The site on this ankyrin repeat domain-containing protein poses a mixed chemical problem. Its helices present leucines, isoleucines and a tyrosine, while the neighbouring loops expose acidic side chains and bare backbone. A binder has to cover the greasy surface without leaving buried polar groups short of partners.

Target sequence: MHDASAHGRPILLEYLVNKGADINERGGVLGGNALNEAVKNQHIDIINYLLDLNIEMIIEEPEYNPLFTAIYVGNLTIVKILIFRGIDYKISYTGDYMNNMDAEAFALERREKQIASYLNSLKHKD

Starting minibinder, 86 residues: SNGETEEEIEKKILPLLKDFLDALEKGDPKADEKGEKVRKKLDEFPDKPAVGGFLFVLKLLARQQGDKKLEEFAEKAIEEWERKNQ

Predicted complex (target, then binder):
């Protein structure tokens, strides 16, 4: 992954893409993509690998949003990675169990005080 | 670095993977044997990001193509990789 001569396309992944793999296709019953699965399992090296390949950061549904998944599993390092990589952390959701809930509110509900504090600090940077 | 780079590792895996996938596509009776060669090579590098990322995408490809044999291979390989990285 650090080889400058192979920028953005590892050899094995390039081969699989040429065989027809669509890394952004949502996986069957789970509904998310490979990034969401990697975040759920907290595999930081896989997360970075997929992000280097421009995998979609799903934001349409909270259950497949990798930022919300990172908050759910309580991993601040992954939260920081996703935000550094440009995920929109200001998106909010309203549904049966969520009322205008953004990532900070979700972190507070999950009692992830460190993550909530980090997300709050982003709102005060100019 | 003091070890094999991810590029060097991938270059060792690629020809075995091509041979395995070609065998699956053609219904070659030696496909299982070729898959075992891929699995054994992957076992040499269980803690490398290239291995983990590759396995997740291989599973996705298998599902997209409806290739049950490849999907089963990828699922078992992922389970082994996860067990070794706990």
């Amino acid at each position: 992954m650090h080889d400058a001569s192979a920028h953005g396309r590892p050899i094995l992944l390039e081969y699989l893409v040429n065989k027809g793999a669509d890394i952004n296709e949502r996986g069957g019953v789970l509904g998310g993509n490979a990034l969401n699965e990697a975040v759920k399992n907290q595999h930081i090296d896989i997360i970075n690998y997929l992000l280097d390949l421009n995998i979609e950061m799903i934001i349409e549904e909270p259950e497949y949003n990798p930022l919300f998944t990172a908050i759910y599993v309580g991993n601040l390092t992954i939260v920081k990675i996703l935000i550094f990589r440009g995920i929109d952390y200001k998106i909010s959701y309203t549904g049966d169990y969520m009322n205008n809930m953004d990532a900070e509110a979700f972190a507070l509900e999950r009692r992830e005080k460190q993550i909530a504090s980090y997300l709050n600090s982003l709102k005060h940077k100019d | 670095s003091n070890g094999e780079t991810e590029e060097e590792i991938e270059k060792k895996i690629l020809p075995l993977l091509k041979d395995f996938l070609d065998a699956l596509e053609k219904g070659d009776p030696k496909a299982d044997e070729k898959g075992e060669k891929v699995r054994k090579k992957l076992d040499e590098f269980p803690d490398k990001p290239a291995v983990g990322g590759f396995l997740f995408v291989l599973k996705l490809l298998a599902r997209q193509q409806g290739d049950k044999k490849l999907e089963e291979f990828a699922e078992k390989a992922i389970e082994e990789w996860e067990r070794k990285n706990q």

All structures and binding effects here are computed, not measured, and may be mistaken. At the outset, the binder's first helix lies along target Ile11, Leu12 and Tyr15, and its third helix runs from target Ile46 past Leu16 to Asp22. Each variant is built on and compared with the reference, the best design so far.

## Variant 1: positions 52 and 65

Binder glycine 52 goes to leucine and glutamine 65 to tryptophan. In the third helix, Gly52 grazes target Ile46, and Gln65 hydrogen-bonds to the backbone of target Lys19. The predicted outcome is an essentially unchanged complex. The new side chains rest against those same residues, so added packing may simply offset the lost bond.

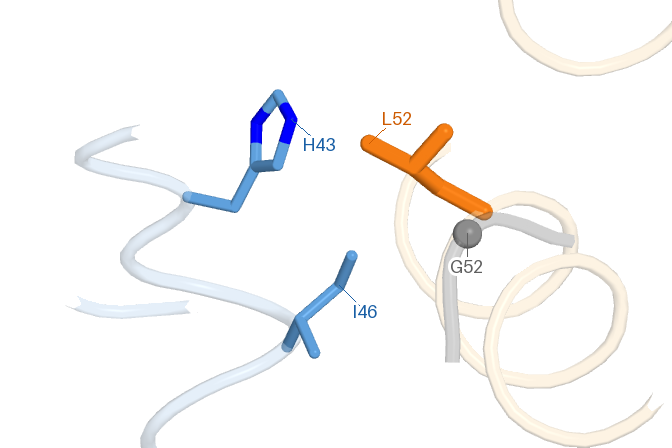
Glycine 52 to leucine near target His43 and Ile46, with the old residue gray, the new orange and the target's blue. Here and below, any dashes link polar atoms that lie close in one sampled model; the description keeps to bonds found in a majority of the models.

## Variant 2: positions 18 and 63

Lysine 18 to arginine alters a first-helix contact with target Tyr15, and arginine 63 to valine a glancing one with target Gly28 and Val29. The variant is predicted to preserve affinity. Arg18 still meets the tyrosine, and Val63 finds no lasting partner where there was apparently little to lose.

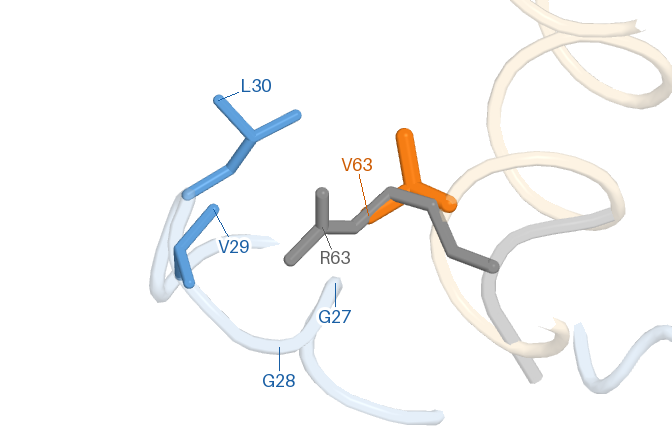
Arginine 63 to valine beside target Gly27, Gly28, Val29 and Leu30.

## Variant 3: position 53

Consider glycine 53 to isoleucine, at a third-helix position that only brushes target Ile46 and Tyr49. It improves predicted binding greatly and becomes the reference. Ile53 nestles against target Glu37, Ala38, His43 and Ile46, and binder Pro49 now meets target Asn41. The branched hydrocarbon probably fills space that glycine leaves empty, and may also steady the helix.

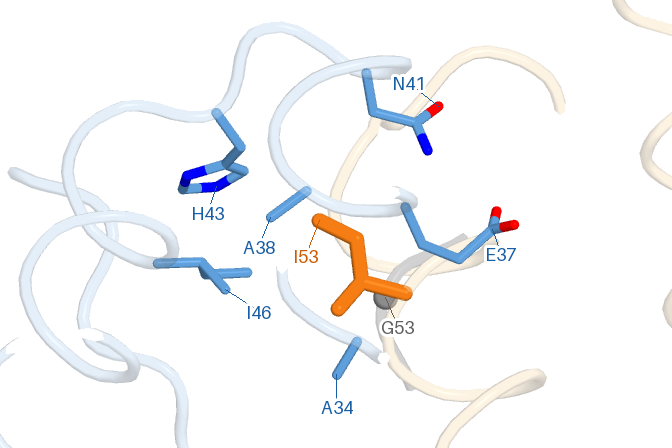
Glycine 53 to isoleucine among target Glu37, Ala38, His43 and Ile46, with the old binder overlaid on the new pose.

## Variant 4: positions 56 and 60

Further along that helix, phenylalanine 56 goes to isoleucine and leucine 60 to glycine. Phe56 lies against target Asn33 and Ala34, while Leu60 hardly reaches target Ile23. According to the prediction, the binder holds the target better, and both replacements are carried forward.

Ile56 adds target Gly27 and Glu37 to its contacts, Gly60 makes a backbone-to-backbone hydrogen bond with target Asp22, and binder Lys59 forms a salt bridge with target Glu25. Shedding bulk seems to let the helix approach the loop, though neither replacement can be credited alone.

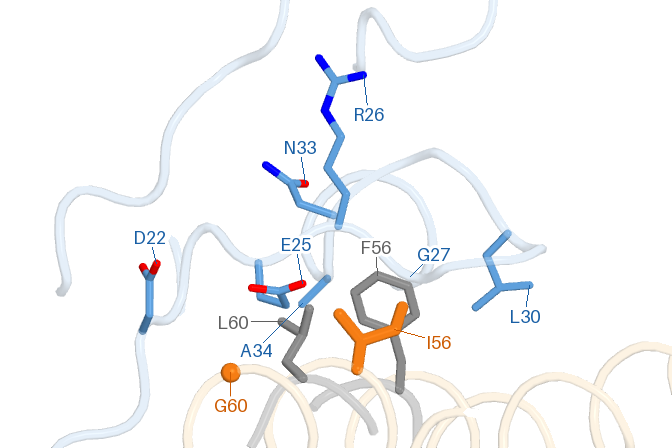
Phenylalanine 56 to isoleucine and leucine 60 to glycine, facing target Asp22, Glu25, Gly27, Asn33 and Ala34.

## Variant 5: positions 49 and 60

The binder is modified through proline 49 to arginine, beside target Asn41, and glycine 60 to isoleucine, at the bond to target Asp22. Its predicted affinity falls sharply. The binder shifts, putting Arg49 on target Asp45 and Ile60 on target Ala34, and the backbone bond disappears. Bulk at 60 is a plausible cause, but this pair cannot establish that.

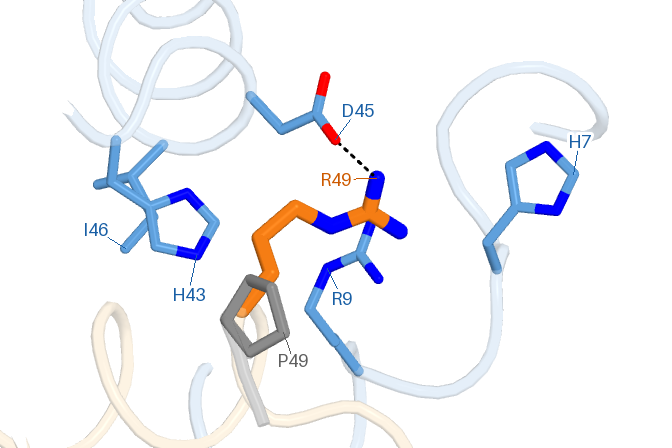
Proline 49 to arginine near target His43, Asp45 and Ile46, with the old binder overlaid on the new pose.

## Variant 6: position 60

Glycine 60 to serine adds a small polar side chain at the backbone contact with target Asp22. The modelled interface is plausibly less stable. Ser60 hydrogen-bonds to target Glu25 and the Asp22 backbone, but binder Lys59 loses its salt bridge. The hydroxyl may compete with the lysine for the glutamate.

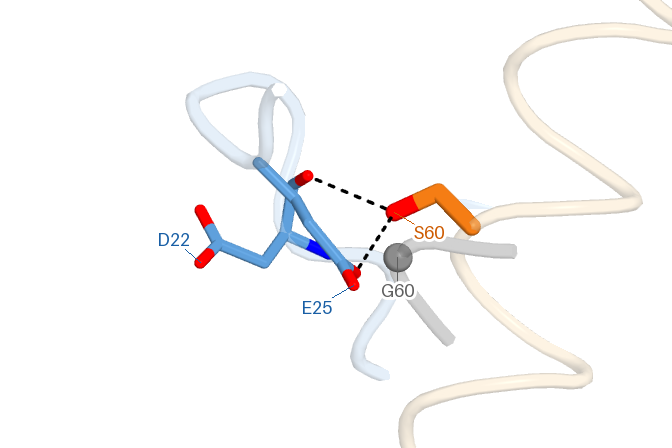
Glycine 60 to serine beside target Asp22 and Glu25.

## Variant 7: positions 11 and 64

Binder lysine 11, resting on target Ile11, goes to isoleucine, and glutamine 64, skimming target Gly20 and Asp22, goes to valine. The computed outcome leaves the complex about as stable as before. The new isoleucine scarcely reaches the target while Val64 settles against target Asp22, small changes that may cancel.

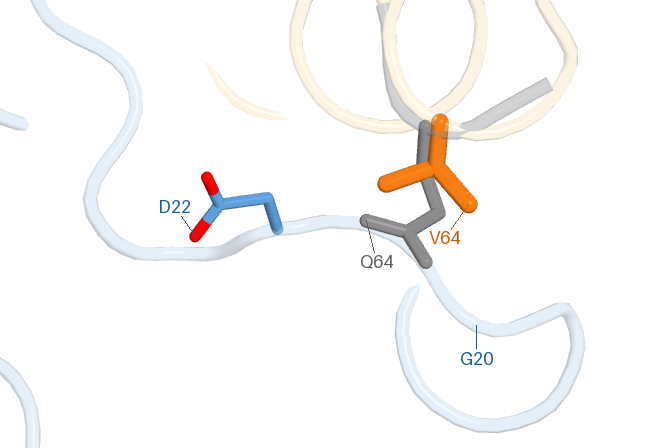
Glutamine 64 to valine beside target Gly20 and Asp22.

## Variant 8: positions 58 and 79

Leucine 58 to isoleucine reshapes a contact with target Leu16, and glutamate 79 to isoleucine changes a fourth-helix residue with no steady partner. The prediction classes this variant as affinity-preserving. Ile58 keeps the contact and Ile79 only grazes target Val29, suggesting that either aliphatic shape serves at 58.

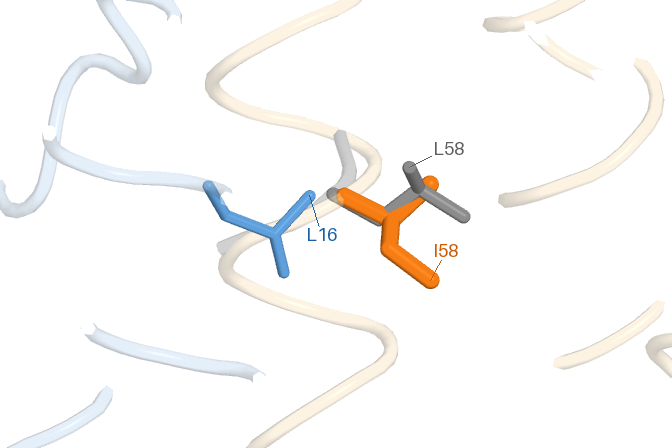
Leucine 58 to isoleucine against target Leu16.

## Variant 9: positions 53 and 60

Take isoleucine 53 to alanine together with glycine 60 to alanine. The first position sits against target Glu37, Ala38 and Ile46, and the second bonds to target Asp22. Predicted binding worsens. Ala53 makes only faint contacts, while Ala60 meets target Glu25, and both the backbone bond and binder Lys59's salt bridge go. One side chain may be too small and the other too large.

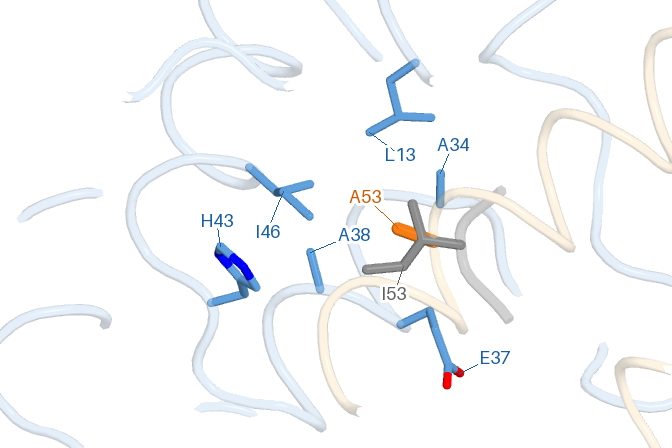
Isoleucine 53 to alanine among target Leu13, Glu37, Ala38 and Ile46.

## Variant 10: positions 7 and 10

In the first helix, glutamate 7 goes to glutamine and glutamate 10 to arginine. Glu7 brushes target Ile11, whereas Glu10 hydrogen-bonds to the backbone of target Ile11 and Leu12. By the prediction, the binder is far worse at holding the target. It shifts position, with Gln7 out of contact and Arg10 just reaching target Ala6 and Arg9. The Glu10 carboxylate probably caps exposed amides at the start of a target helix, which arginine cannot do, although its replacement is not tested alone.

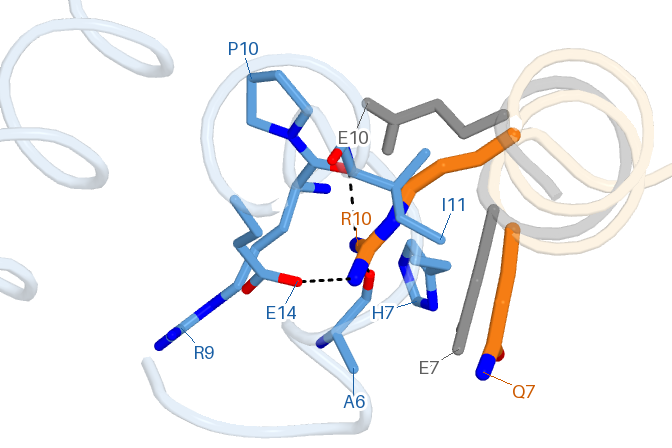
Glutamate 10 to arginine and glutamate 7 to glutamine near target Ala6, Arg9 and Ile11, with the old binder overlaid on the new pose.

## Variant 11: positions 45 and 71

Phenylalanine 45 to tyrosine, in a loop, and glutamate 71 to tyrosine, in the fourth helix, modify binder residues with no persistent target contact. Predicted affinity rises, and both join the reference. Tyr45 stays off the target, Tyr71 skims target Glu25, and binder Glu6 takes over from binder Asp47 in bonding to target His43. These contacts do not clearly explain the gain.

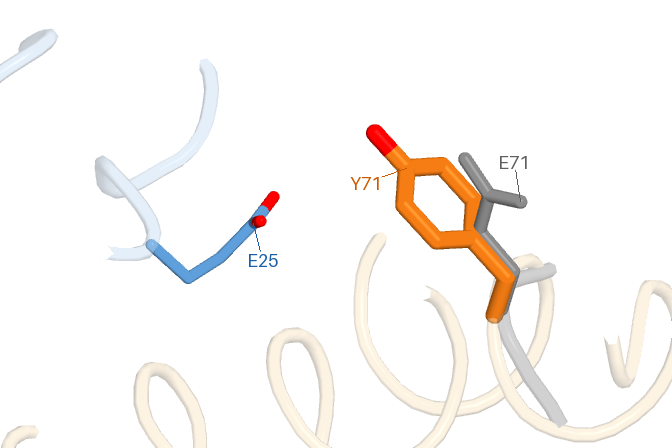
Glutamate 71 to tyrosine near target Glu25.

## Variant 12: positions 49 and 61

Proline 49, against target Asn41, goes to arginine, and leucine 61, against target Lys19 and Ala21, goes to phenylalanine. The resulting interface is predicted to be less stable. Both keep their partners, and Phe61 adds target Leu16, but binder Leu21 loses target Lys19. The ring may crowd this corner.

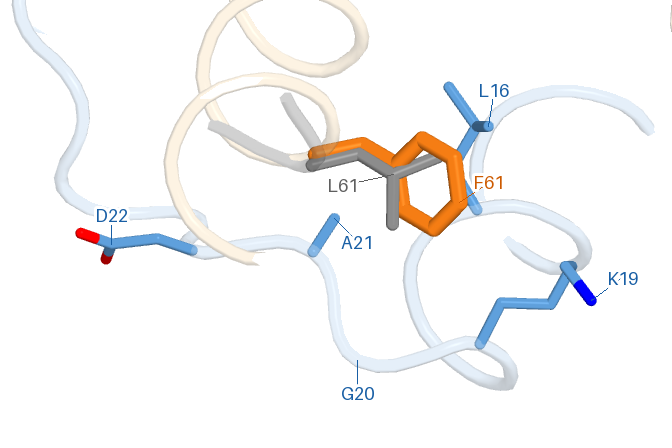
Leucine 61 to phenylalanine near target Leu16, Lys19 and Ala21.

## Variant 13: position 60

Glycine 60 to alanine, now alone, adds a methyl group where the binder's backbone bonds to target Asp22. The predicted outcome is a strongly destabilized complex. Ala60 presses on target Glu25, and the backbone bond and binder Lys59's salt bridge are again lost. Even a methyl seems to obstruct the close approach. Why the penalty exceeds that of variant 9, built on an earlier reference, is unclear.

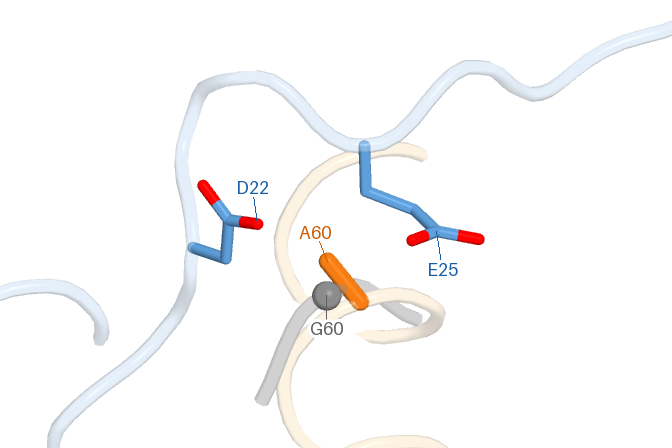
Glycine 60 to alanine beside target Asp22 and Glu25.

## Variant 14: positions 11 and 61

Binder lysine 11 to glutamate reverses a charge beside target Ile11, and leucine 61 to phenylalanine enlarges the residue on target Lys19 and Ala21. The variant is computed to be affinity-lowering. Both positions retain their partners, but binder Gly60 loses its backbone bond and binder Ile53 loses target Leu13, as though the third helix were nudged.

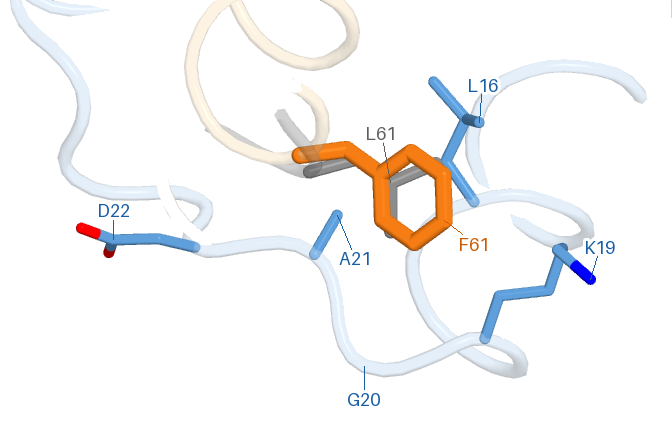
Leucine 61 to phenylalanine beside target Lys19, Ala21 and Asp22.

## Variant 15: position 61

Consider leucine 61 to phenylalanine by itself, at the same contact with target Lys19 and Ala21. It worsens predicted binding, so it could account for variants 12 and 14. The ring keeps both partners, yet binder Leu21, Ile53 and Gly60 each give up a contact. The particular losses differ among these variants, but all are consistent with a bulky ring disturbing its neighbours.

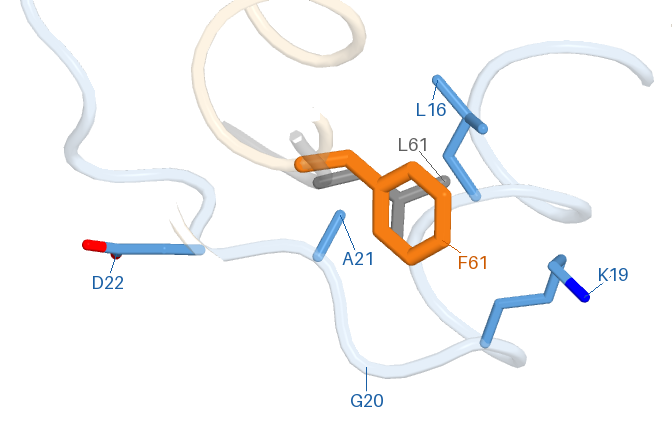
Leucine 61 to phenylalanine with target Leu16 and Lys19 through Asp22.

## Variant 16: positions 5 and 49

Threonine 5, in a binder loop without steady target contact, goes to serine, and proline 49, on target Asn41, goes to arginine. According to the prediction, the binder holds the target about as well as before. Arg49 maintains the contact. This apparent tolerance points to the accompanying replacements as the trouble in variants 5 and 12.

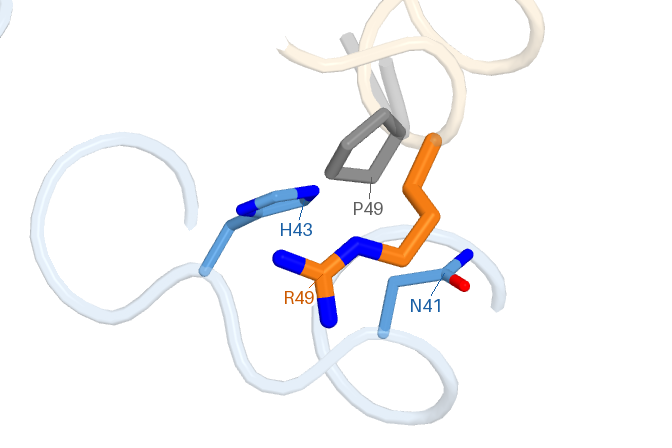
Proline 49 to arginine beside target Asn41 and His43.

## Variant 17: positions 18 and 82

The binder is changed through lysine 18 to serine, at target Tyr15, and glutamate 82 to lysine, where the fourth helix meets target Leu30. Its predicted affinity rises, and both replacements are kept. Ser18 largely releases the tyrosine, while Lys82 lies across target Val29 and Leu30 and hydrogen-bonds to the Val29 backbone. Binder Ile56 and Ile78 also gain target Leu30. A firmer grip on this loop is the likely reason, though the replacements are not separated.

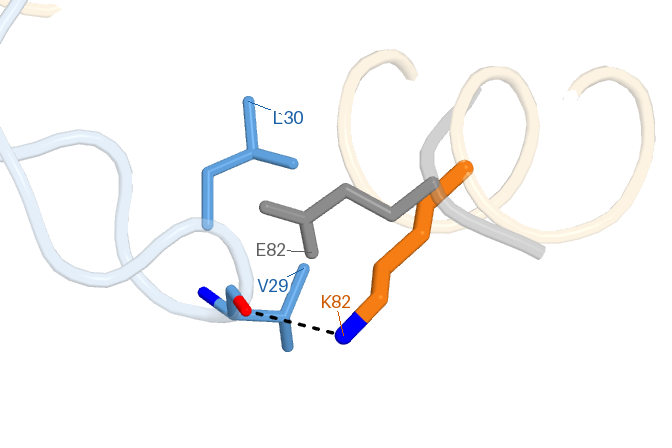
Glutamate 82 to lysine beside target Val29 and Leu30.

## The final design

The best design overall is variant 17: SNGETEEEIEKKILPLLSDFLDALEKGDPKADEKGEKVRKKLDEYPDKPAVGIFLIVLKGLARQQGDKKLYEFAEKAIEEWKRKNQ

It carries Ser18, Tyr45, Ile53, Ile56, Gly60, Tyr71 and Lys82. It is predicted to bind far better than the starting design, and its interface is modelled with confidence.

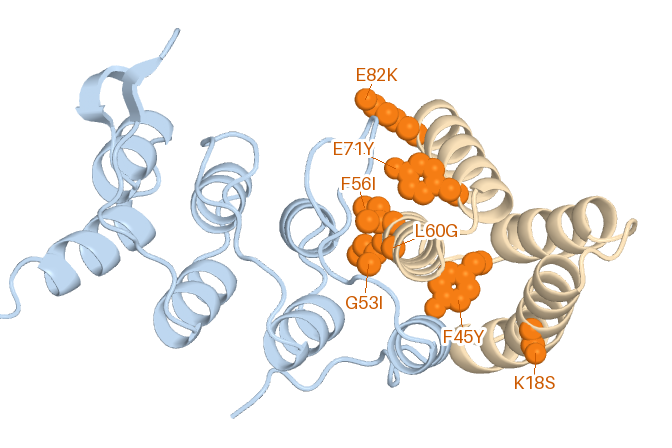
The final complex, with the target pale blue, the binder pale orange and side chains that differ from the start as orange spheres.

## What this target wants

The predictions favor a third helix with aliphatic side chains and a close approach to the target's acidic loop. That means isoleucine at binder position 53 against target Ala38 and Ile46, leucine at 61, and glycine at 60, introduced together with isoleucine at 56. Glycine appears to permit both the backbone bond to target Asp22 and the salt bridge from binder Lys59 to target Glu25. Binder Phe54, Val57 and Leu58 cover target Leu16.

On the flanks, the favored design keeps glutamate at 10 for the backbone of target Ile11, and leucines at 14, 17 and 21 around target Tyr15. Its fourth helix engages target Glu25 through Tyr71, and target Val29 and Leu30 through Lys82. The predictions argue against any side chain tried at 60, phenylalanine at 61 and, on evidence from paired replacements, alanine at 53 or arginine at 10.